# Mutating a minibinder against an HTH hxlR-type protein

The target is a bacterial HTH hxlR-type domain-containing protein.

Target sequence: MSRPRAKLTNTFPGCPVESALSFIDGKWKGVILYHLMSEGVLRFNELRRRLPSVTPRMLTRQLRELEEAALLSRTVFPVVPPRVDYALTARGESLKPVIMALKAWGDENVLCDGDSMTLKPLESRSRPELKGA

Starting binder sequence: SKKKVYSKKEEAKFLKLKKKLLKKSFKLAKQMLEQGGSKWTEEKIVEEIMGNVMENNIDLDDDQNKRVKKGLLKKMKKNKKELDEIAEAADQ

Predicted starting complex, target first:
Amino acid sequence: MSRPRAKLTNTFPGCPVESALSFIDGKWKGVILYHLMSEGVLRFNELRRRLPSVTPRMLTRQLRELEEAALLSRTVFPVVPPRVDYALTARGESLKPVIMALKAWGDENVLCDGDSMTLKPLESRSRPELKGA
Amino acid sequence: SKKKVYSKKEEAKFLKLKKKLLKKSFKLAKQMLEQGGSKWTEEKIVEEIMGNVMENNIDLDDDQNKRVKKGLLKKMKKNKKELDEIAEAADQ
Repeated sequence: MSRPRAKLTNTFPGCPVESALSFIDGKWKGVILYHLMSEGVLRFNELRRRLPSVTPRMLTRQLRELEEAALLSRTVFPVVPPRVDYALTARGESLKPVIMALKAWGDENVLCDGDSMTLKPLESRSRPELKGA
Repeated sequence: SKKKVYSKKEEAKFLKLKKKLLKKSFKLAKQMLEQGGSKWTEEKIVEEIMGNVMENNIDLDDDQNKRVKKGLLKKMKKNKKELDEIAEAADQ
């Protein structure tokens, strides 16, 4: 198990969305999964280069939590230097539709301007969806 | 980036760990040169070893990791002649 969160006593007392989010929460887990889905197998330094704003300490923590959740595997090869590969498990692969939906929503709704991320205006919609209100 | 202030106890614990990591890291650097010769540049060796250090030592913060990296570079520079000899022997 990953780090203890408040244990669920009998079921998922919230909704299944809350439960699913608990395994991929935070800024980095979804992005790590995305890169592994896109590239298959990555080493620690390759992940670092794809996530330049994450600290090594935070990246390691995220990877350990994903491994403990059985969403990725860490394979060590006994060569010099030791080769360590991160890859998705079958359970991790099953999150692909979820991660790709997040990406699609971000592509459609988020404007990246330098270091800022803001929501795009609802272009071309001159407020037709507000008629129902 | 922030400058963290460490207690004397925290600093002493880190310096002890750093000494152990540098010993292991320098030994690994020699093994890499013994097997790959001059194909392993200093930059590649340090990159590979530091990835391993950061991955396996989650309690180290960014400043501490930079201090370990600097120590490894310093140790490799101090022993450059030995490392070059190892690489040359392996290139045969």

All structures and outcomes here come from computer prediction, not measurement, and real binding may differ.

## Trial 1

Changing the binder's Asn52 to Ser and Met54 to Arg is predicted to reduce affinity sharply, so the starting design remains the parent. Both sit in helix 2, where Met54 rests against the target's Phe44, Arg48 and Pro56, and Asn52 grazes its Pro82. The variant cannot be placed reliably. An arginine facing Arg48 could be repelled, though neither mutation is tested alone.

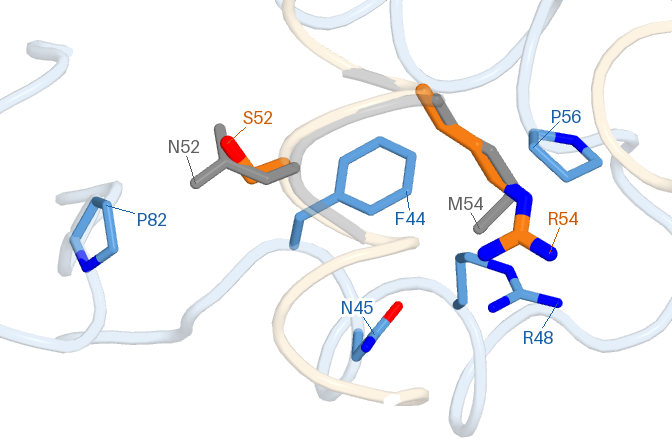
Met54 to Arg and Asn52 to Ser near target Phe44, Arg48, Pro56 and Pro82, with old side chains gray, new ones orange and target residues blue. In every panel, a dashed line is a polar contact in that particular model; the discussion ignores those that don't recur across predictions.

## Trial 2

My guess is that Asn52 to Leu with Asp61 to Gln strengthens binding, and this becomes the parent. Leu52 settles against the target's Pro82, plausibly because a hydrophobic side chain suits the proline ring. Loop position 61 still only brushes target Arg57, and the binder's Met54 loses its backbone hydrogen bond to target Thr60.

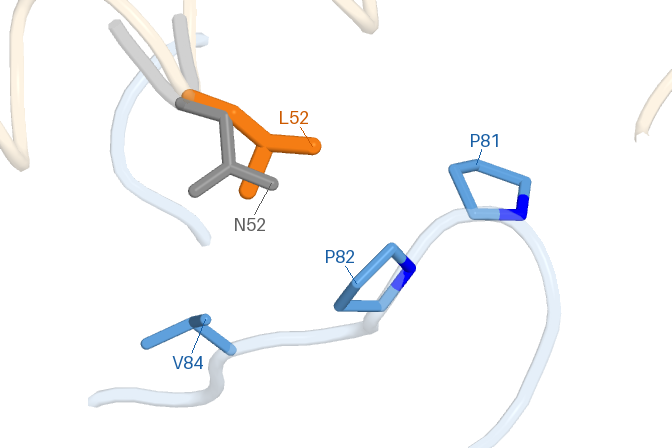
Asn52 to Leu beside target Pro81, Pro82 and Val84.

## Trial 3

What Glu48 to Met and Gly51 to Met produce is much weaker predicted binding, and the parent stays. No dependable binding arrangement emerges. These helix 2 mutations remove the acid that pairs with target Arg43 and add bulk where glycine lies close to target Phe44 and Asn45. Either could be responsible.

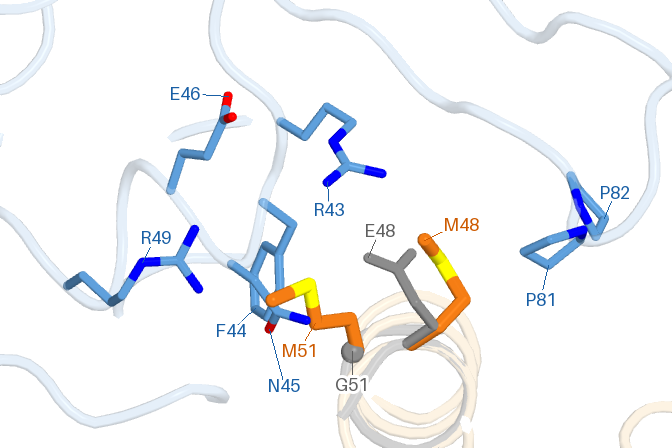
Gly51 to Met and Glu48 to Met, overlaid on the parent's pose, near target Arg43, Phe44 and Asn45.

## Trial 4

The Asp59 to Glu and Leu60 to Arg substitutions are roughly neutral for predicted affinity, and are not kept. Both loop positions skim target Arg57 before and after. The binder's Met54 regains its bond to target Thr60, while its Ile58 and Asp62 lose contact with target Arg61 and Thr55, respectively. These shifts may offset each other.

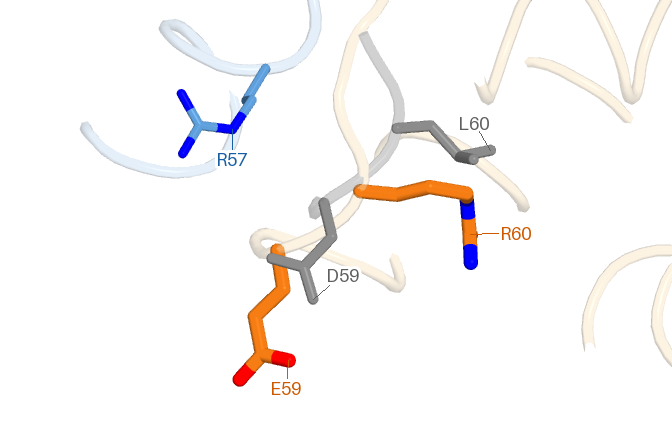
Leu60 to Arg and Asp59 to Glu beside target Arg57.

## Trial 5

I expect Met32 to Arg with Glu47 to Asp to weaken binding greatly, so the parent stands. In the parent, Met32 in helix 1 covers target Pro81, and Glu47 in helix 2 forms a salt bridge with target Arg49. The variant's placement is too uncertain to read contacts from, but arginine may suit the proline poorly, and the shorter aspartate may not reach Arg49.

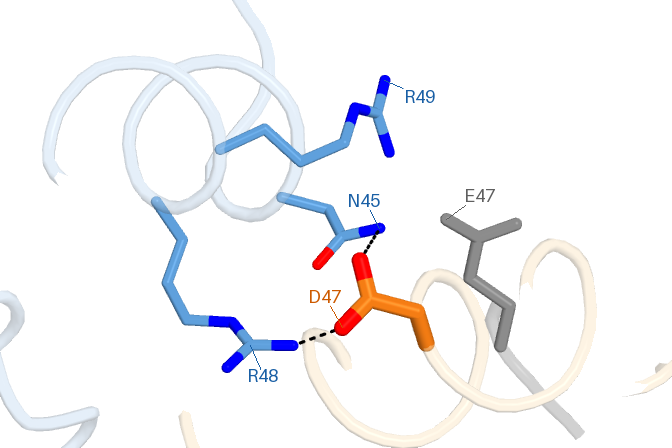
Glu47 to Asp near target Asn45, Arg48 and Arg49.

## Trial 6

Gly51 to Asn and Asn56 to Asp, both in helix 2, give far weaker modelled binding and are dropped. Asn51 contacts target Phe44 and hydrogen bonds to target Asn45, while Asp56 gains a salt bridge with target Arg74. However, the binder's Glu47 loses its backbone bond to Asn45, and its Met54 leaves Phe44. As in trial 3, a side chain at 51 may crowd the interface.

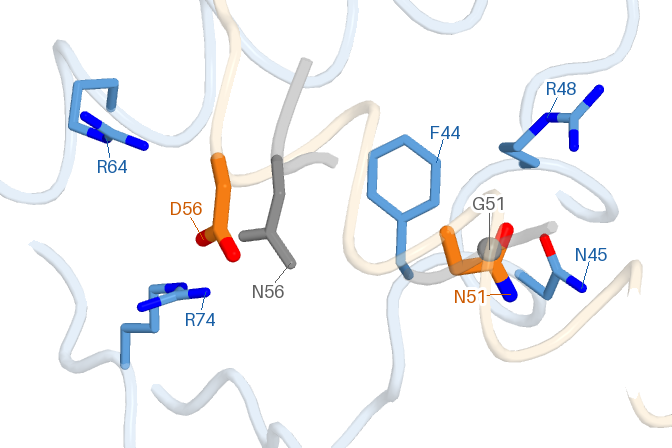
Gly51 to Asn and Asn56 to Asp near target Phe44, Asn45 and Arg74.

## Trial 7

The Leu52 to Glu and Ile58 to Asp substitutions reduce predicted affinity, leaving the parent in place. In the loop, Asp58 makes a salt bridge with target Arg64 but gives up isoleucine's contact with target Arg61. Glu52 hardly reaches target Pro82, so lost hydrophobic contact may outweigh the new charge pair.

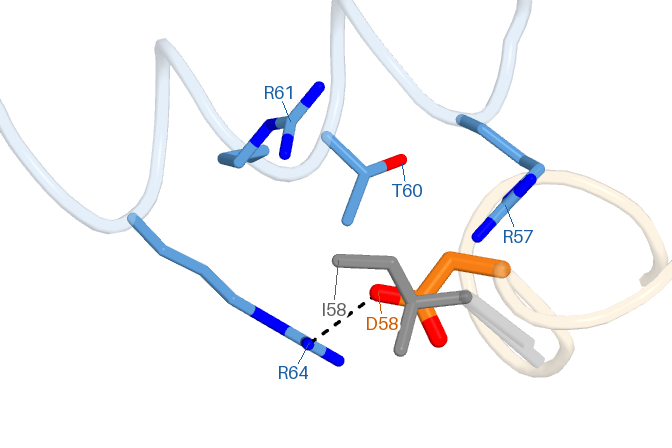
Ile58 to Asp among target Arg57, Thr60, Arg61 and Arg64.

## Trial 8

My prediction is that Glu55 to Ala with Asp59 to Gly weakens binding, so neither is kept. Glu55 in helix 2 lies against target Phe44, hydrogen bonds to target Tyr86 and pairs with target Arg74. Alanine retains only the Phe44 contact, a likely cost. Gly59 has no lasting contact, and the binder's Ile58 loses its backbone bond to target Arg57. New hydrogen bonds from binder Met54 and Asn56 apparently do not compensate.

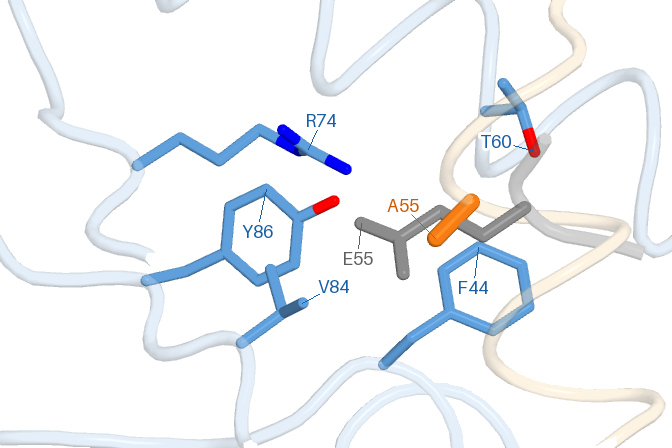
Glu55 to Ala near target Phe44, Arg74 and Tyr86.

## Trial 9

What Glu48 to Gln and Asp59 to Glu yield is weaker computed binding, and the parent holds. Neutral Gln48 loses the salt bridge to target Arg43 and only grazes target Asn45 and Pro81. Position 59 stays at the fringe of target Arg57, so I suspect the missing charge.

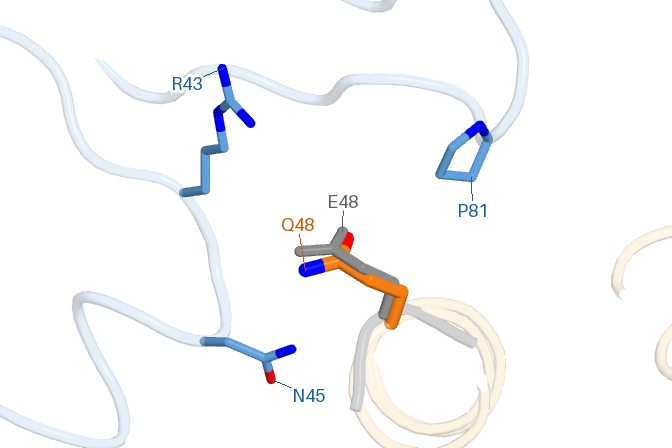
Glu48 to Gln near target Arg43, Asn45 and Pro81.

## Trial 10

The Met32 to His and Leu60 to Val substitutions cut predicted affinity severely and are discarded. The model finds no trustworthy placement. Leu60 only skims target Arg57 and accepted arginine in trial 4, whereas both variants replacing Met32 fare badly. That suggests, without proving, that target Pro81 needs methionine's flexible, nonpolar cover.

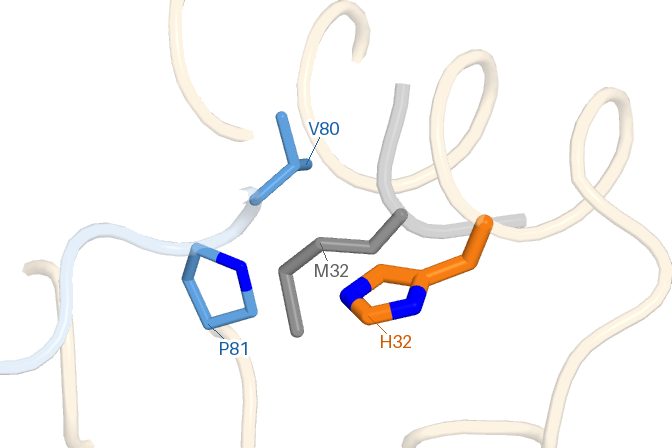
Met32 to His, overlaid on the parent's pose, beside target Val80 and Pro81.

## Trial 11

I expect Gln31 to Ser with Gln61 to Arg to weaken binding, so the parent is unchanged. Position 31, in helix 1, is marginal to target Val80 either way, and position 61 loses its faint contact with target Arg57. Repulsion between arginines is possible, but these contacts explain little.

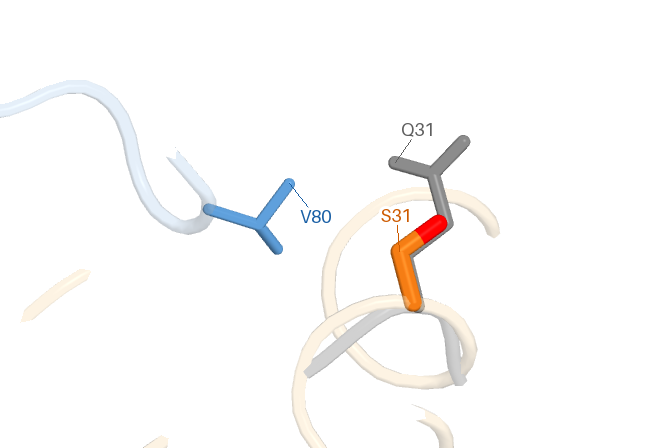
Gln31 to Ser beside target Val80.

## Trial 12

Glu55 to Gln and Ile58 to Glu produce tighter predicted binding, giving a new parent. Gln55 gives up the salt bridge to target Arg74 but keeps the Phe44 contact and Tyr86 hydrogen bond, and adds contact with Val84. Glu58 pairs with target Arg64 while still touching Thr60 and Arg61, perhaps because it is longer than trial 7's aspartate. Nearby, binder Met54 and Asn56 gain hydrogen bonds to target Thr60 and Arg74, respectively, and binder Gln61 closes on Arg57. The credit cannot be divided between the mutations.

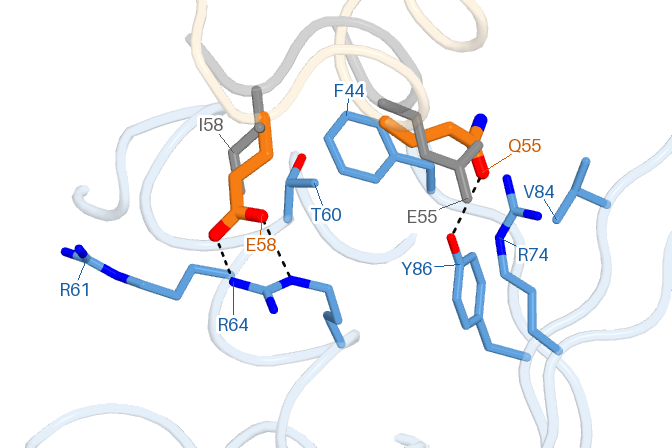
Glu55 to Gln and Ile58 to Glu near target Phe44, Arg64, Val84 and Tyr86.

## Trial 13

The Asn56 to Ser and Asp59 to Glu substitutions lower predicted affinity and are not carried forward. Serine loses asparagine's hydrogen bond to target Arg74, probably for lack of reach. Glu59 again only brushes target Arg57, making the lost bond the likelier cause.

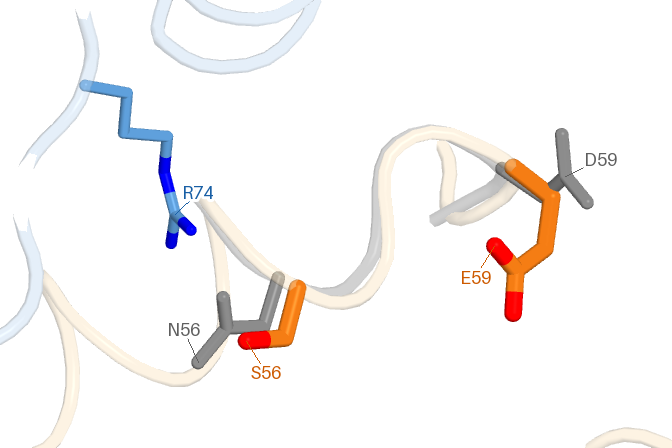
Asn56 to Ser and Asp59 to Glu, shown with target Arg74.

## Trial 14

My guess is that Gln55 to Gly with Gln61 to Tyr weakens binding considerably, and the parent stays. Tyr61 adds a hydrogen bond to target Arg57, but Gly55 loses the bond to target Tyr86 and close contact with Phe44 and Val84. Glycine may also loosen the helix. As with alanine in trial 8, a small residue seems to leave this site underfilled.

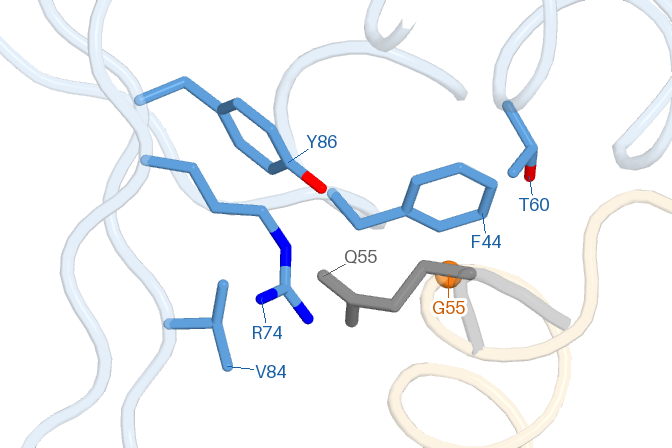
Gln55 to Gly near target Phe44, Val84 and Tyr86.

## Trial 15

What Met54 to Ala and Asn65 to Tyr produce is tighter modelled binding, and this becomes the parent. Ala54 keeps the contact with target Phe44 and the backbone bond to Thr60, but releases Arg48 and Pro56. Tyr65, in helix 3, takes up both, hydrogen bonding to Arg48 and lying against Pro56, which asparagine only grazed. The smaller alanine may make room for the ring. The gain comes despite binder Gln55 leaving target Val84 and binder Asn56 losing its bond to Arg74.

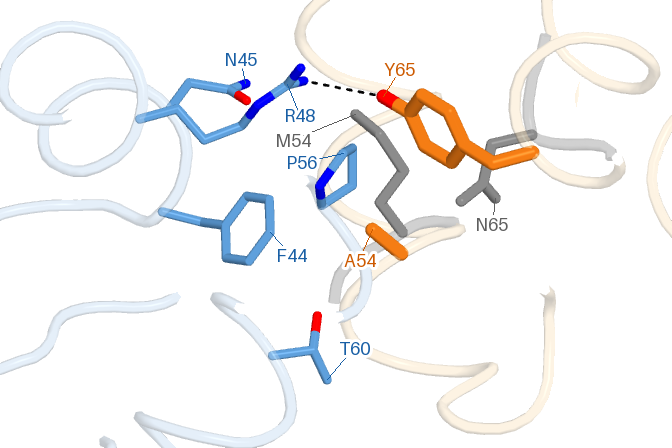
Met54 to Ala and Asn65 to Tyr near target Phe44, Arg48, Pro56 and Thr60.

## Trial 16

The Glu47 to Phe and Asn56 to Trp substitutions greatly reduce predicted affinity and are set aside. Phe47 spreads over target Asn45, Arg48 and Arg49 but cannot form the Arg49 salt bridge, and binder Tyr65 loses its bond to Arg48. Trp56 finds no steady partner. Those losses seem to outweigh new contacts, including binder Glu48 bonding to target Arg43 and Asn45.

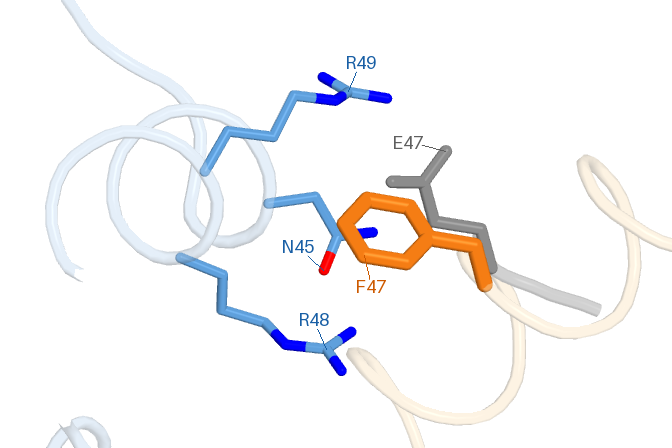
Glu47 to Phe against target Asn45, Arg48 and Arg49.

## Trial 17

I expect Leu52 to Met with Leu60 to Tyr to weaken binding, so the parent is retained. Met52 still rests on target Pro82, Tyr60 only skims target Arg57, and binder Glu48 gains contacts with target Arg43 and Pro81. The contacts do not explain this result.

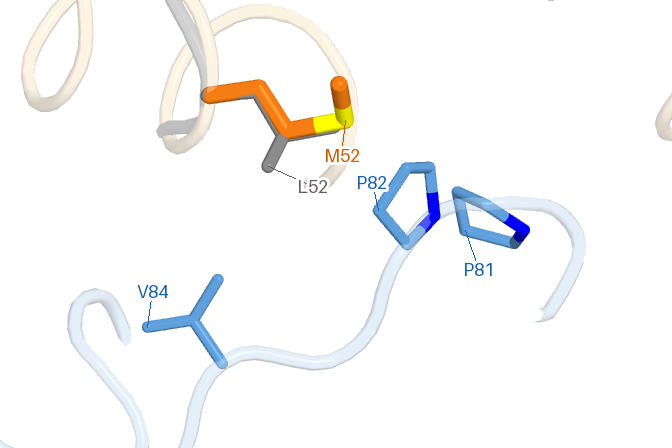
Leu52 to Met beside target Pro81, Pro82 and Val84.

## What the target wants

The best design comes from trial 15 and carries Leu52, Ala54, Gln55, Glu58, Gln61 and Tyr65. Its interface is modelled with confidence, and it is predicted to bind far better than the start.

Final binder sequence: SKKKVYSKKEEAKFLKLKKKLLKKSFKLAKQMLEQGGSKWTEEKIVEEIMGLVAQNNEDLQDDQYKRVKKGLLKKMKKNKKELDEIAEAADQ

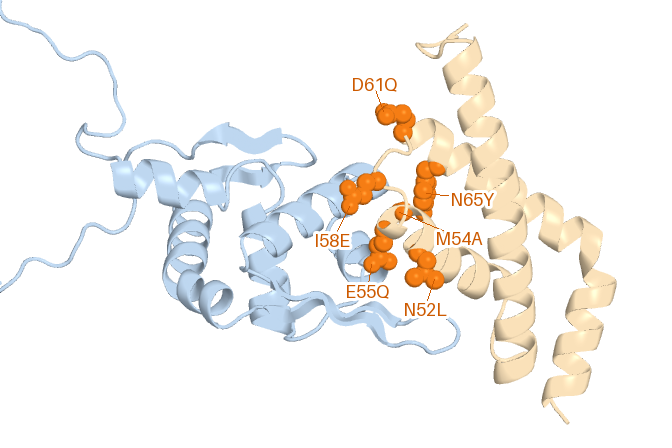
The final complex, with the target pale blue, the binder pale orange and side chains that differ from the start as orange spheres.

Mutations came in pairs, so single-position preferences are inferences. The predictions favor nonpolar cover for the target's Pro81 and Pro82 from binder Leu28, Met32, Trp40 and Leu52, with Gln35 against the neighboring Val80. Around target Phe44, they favor glycine at binder position 51 and a long polar residue at 55 that can hydrogen bond to Tyr86. They also favor alanine at 54 together with tyrosine at 65, which engages target Arg48 and Pro56.

Binder glutamates at 47 and 58 suit target Arg49 and Arg64, and binder Asp62 hydrogen bonds to Thr55. Glu48 and Asn56 look worth keeping in the binder, although their bonds come and go.

The predictions argue against polar replacements at binder positions 32 and 52, added bulk at 51, arginine at 54, small residues at 55 and replacing Glu47. Extra salt bridges or hydrogen bonds alone are no guarantee of better predicted binding, especially when existing contacts are lost.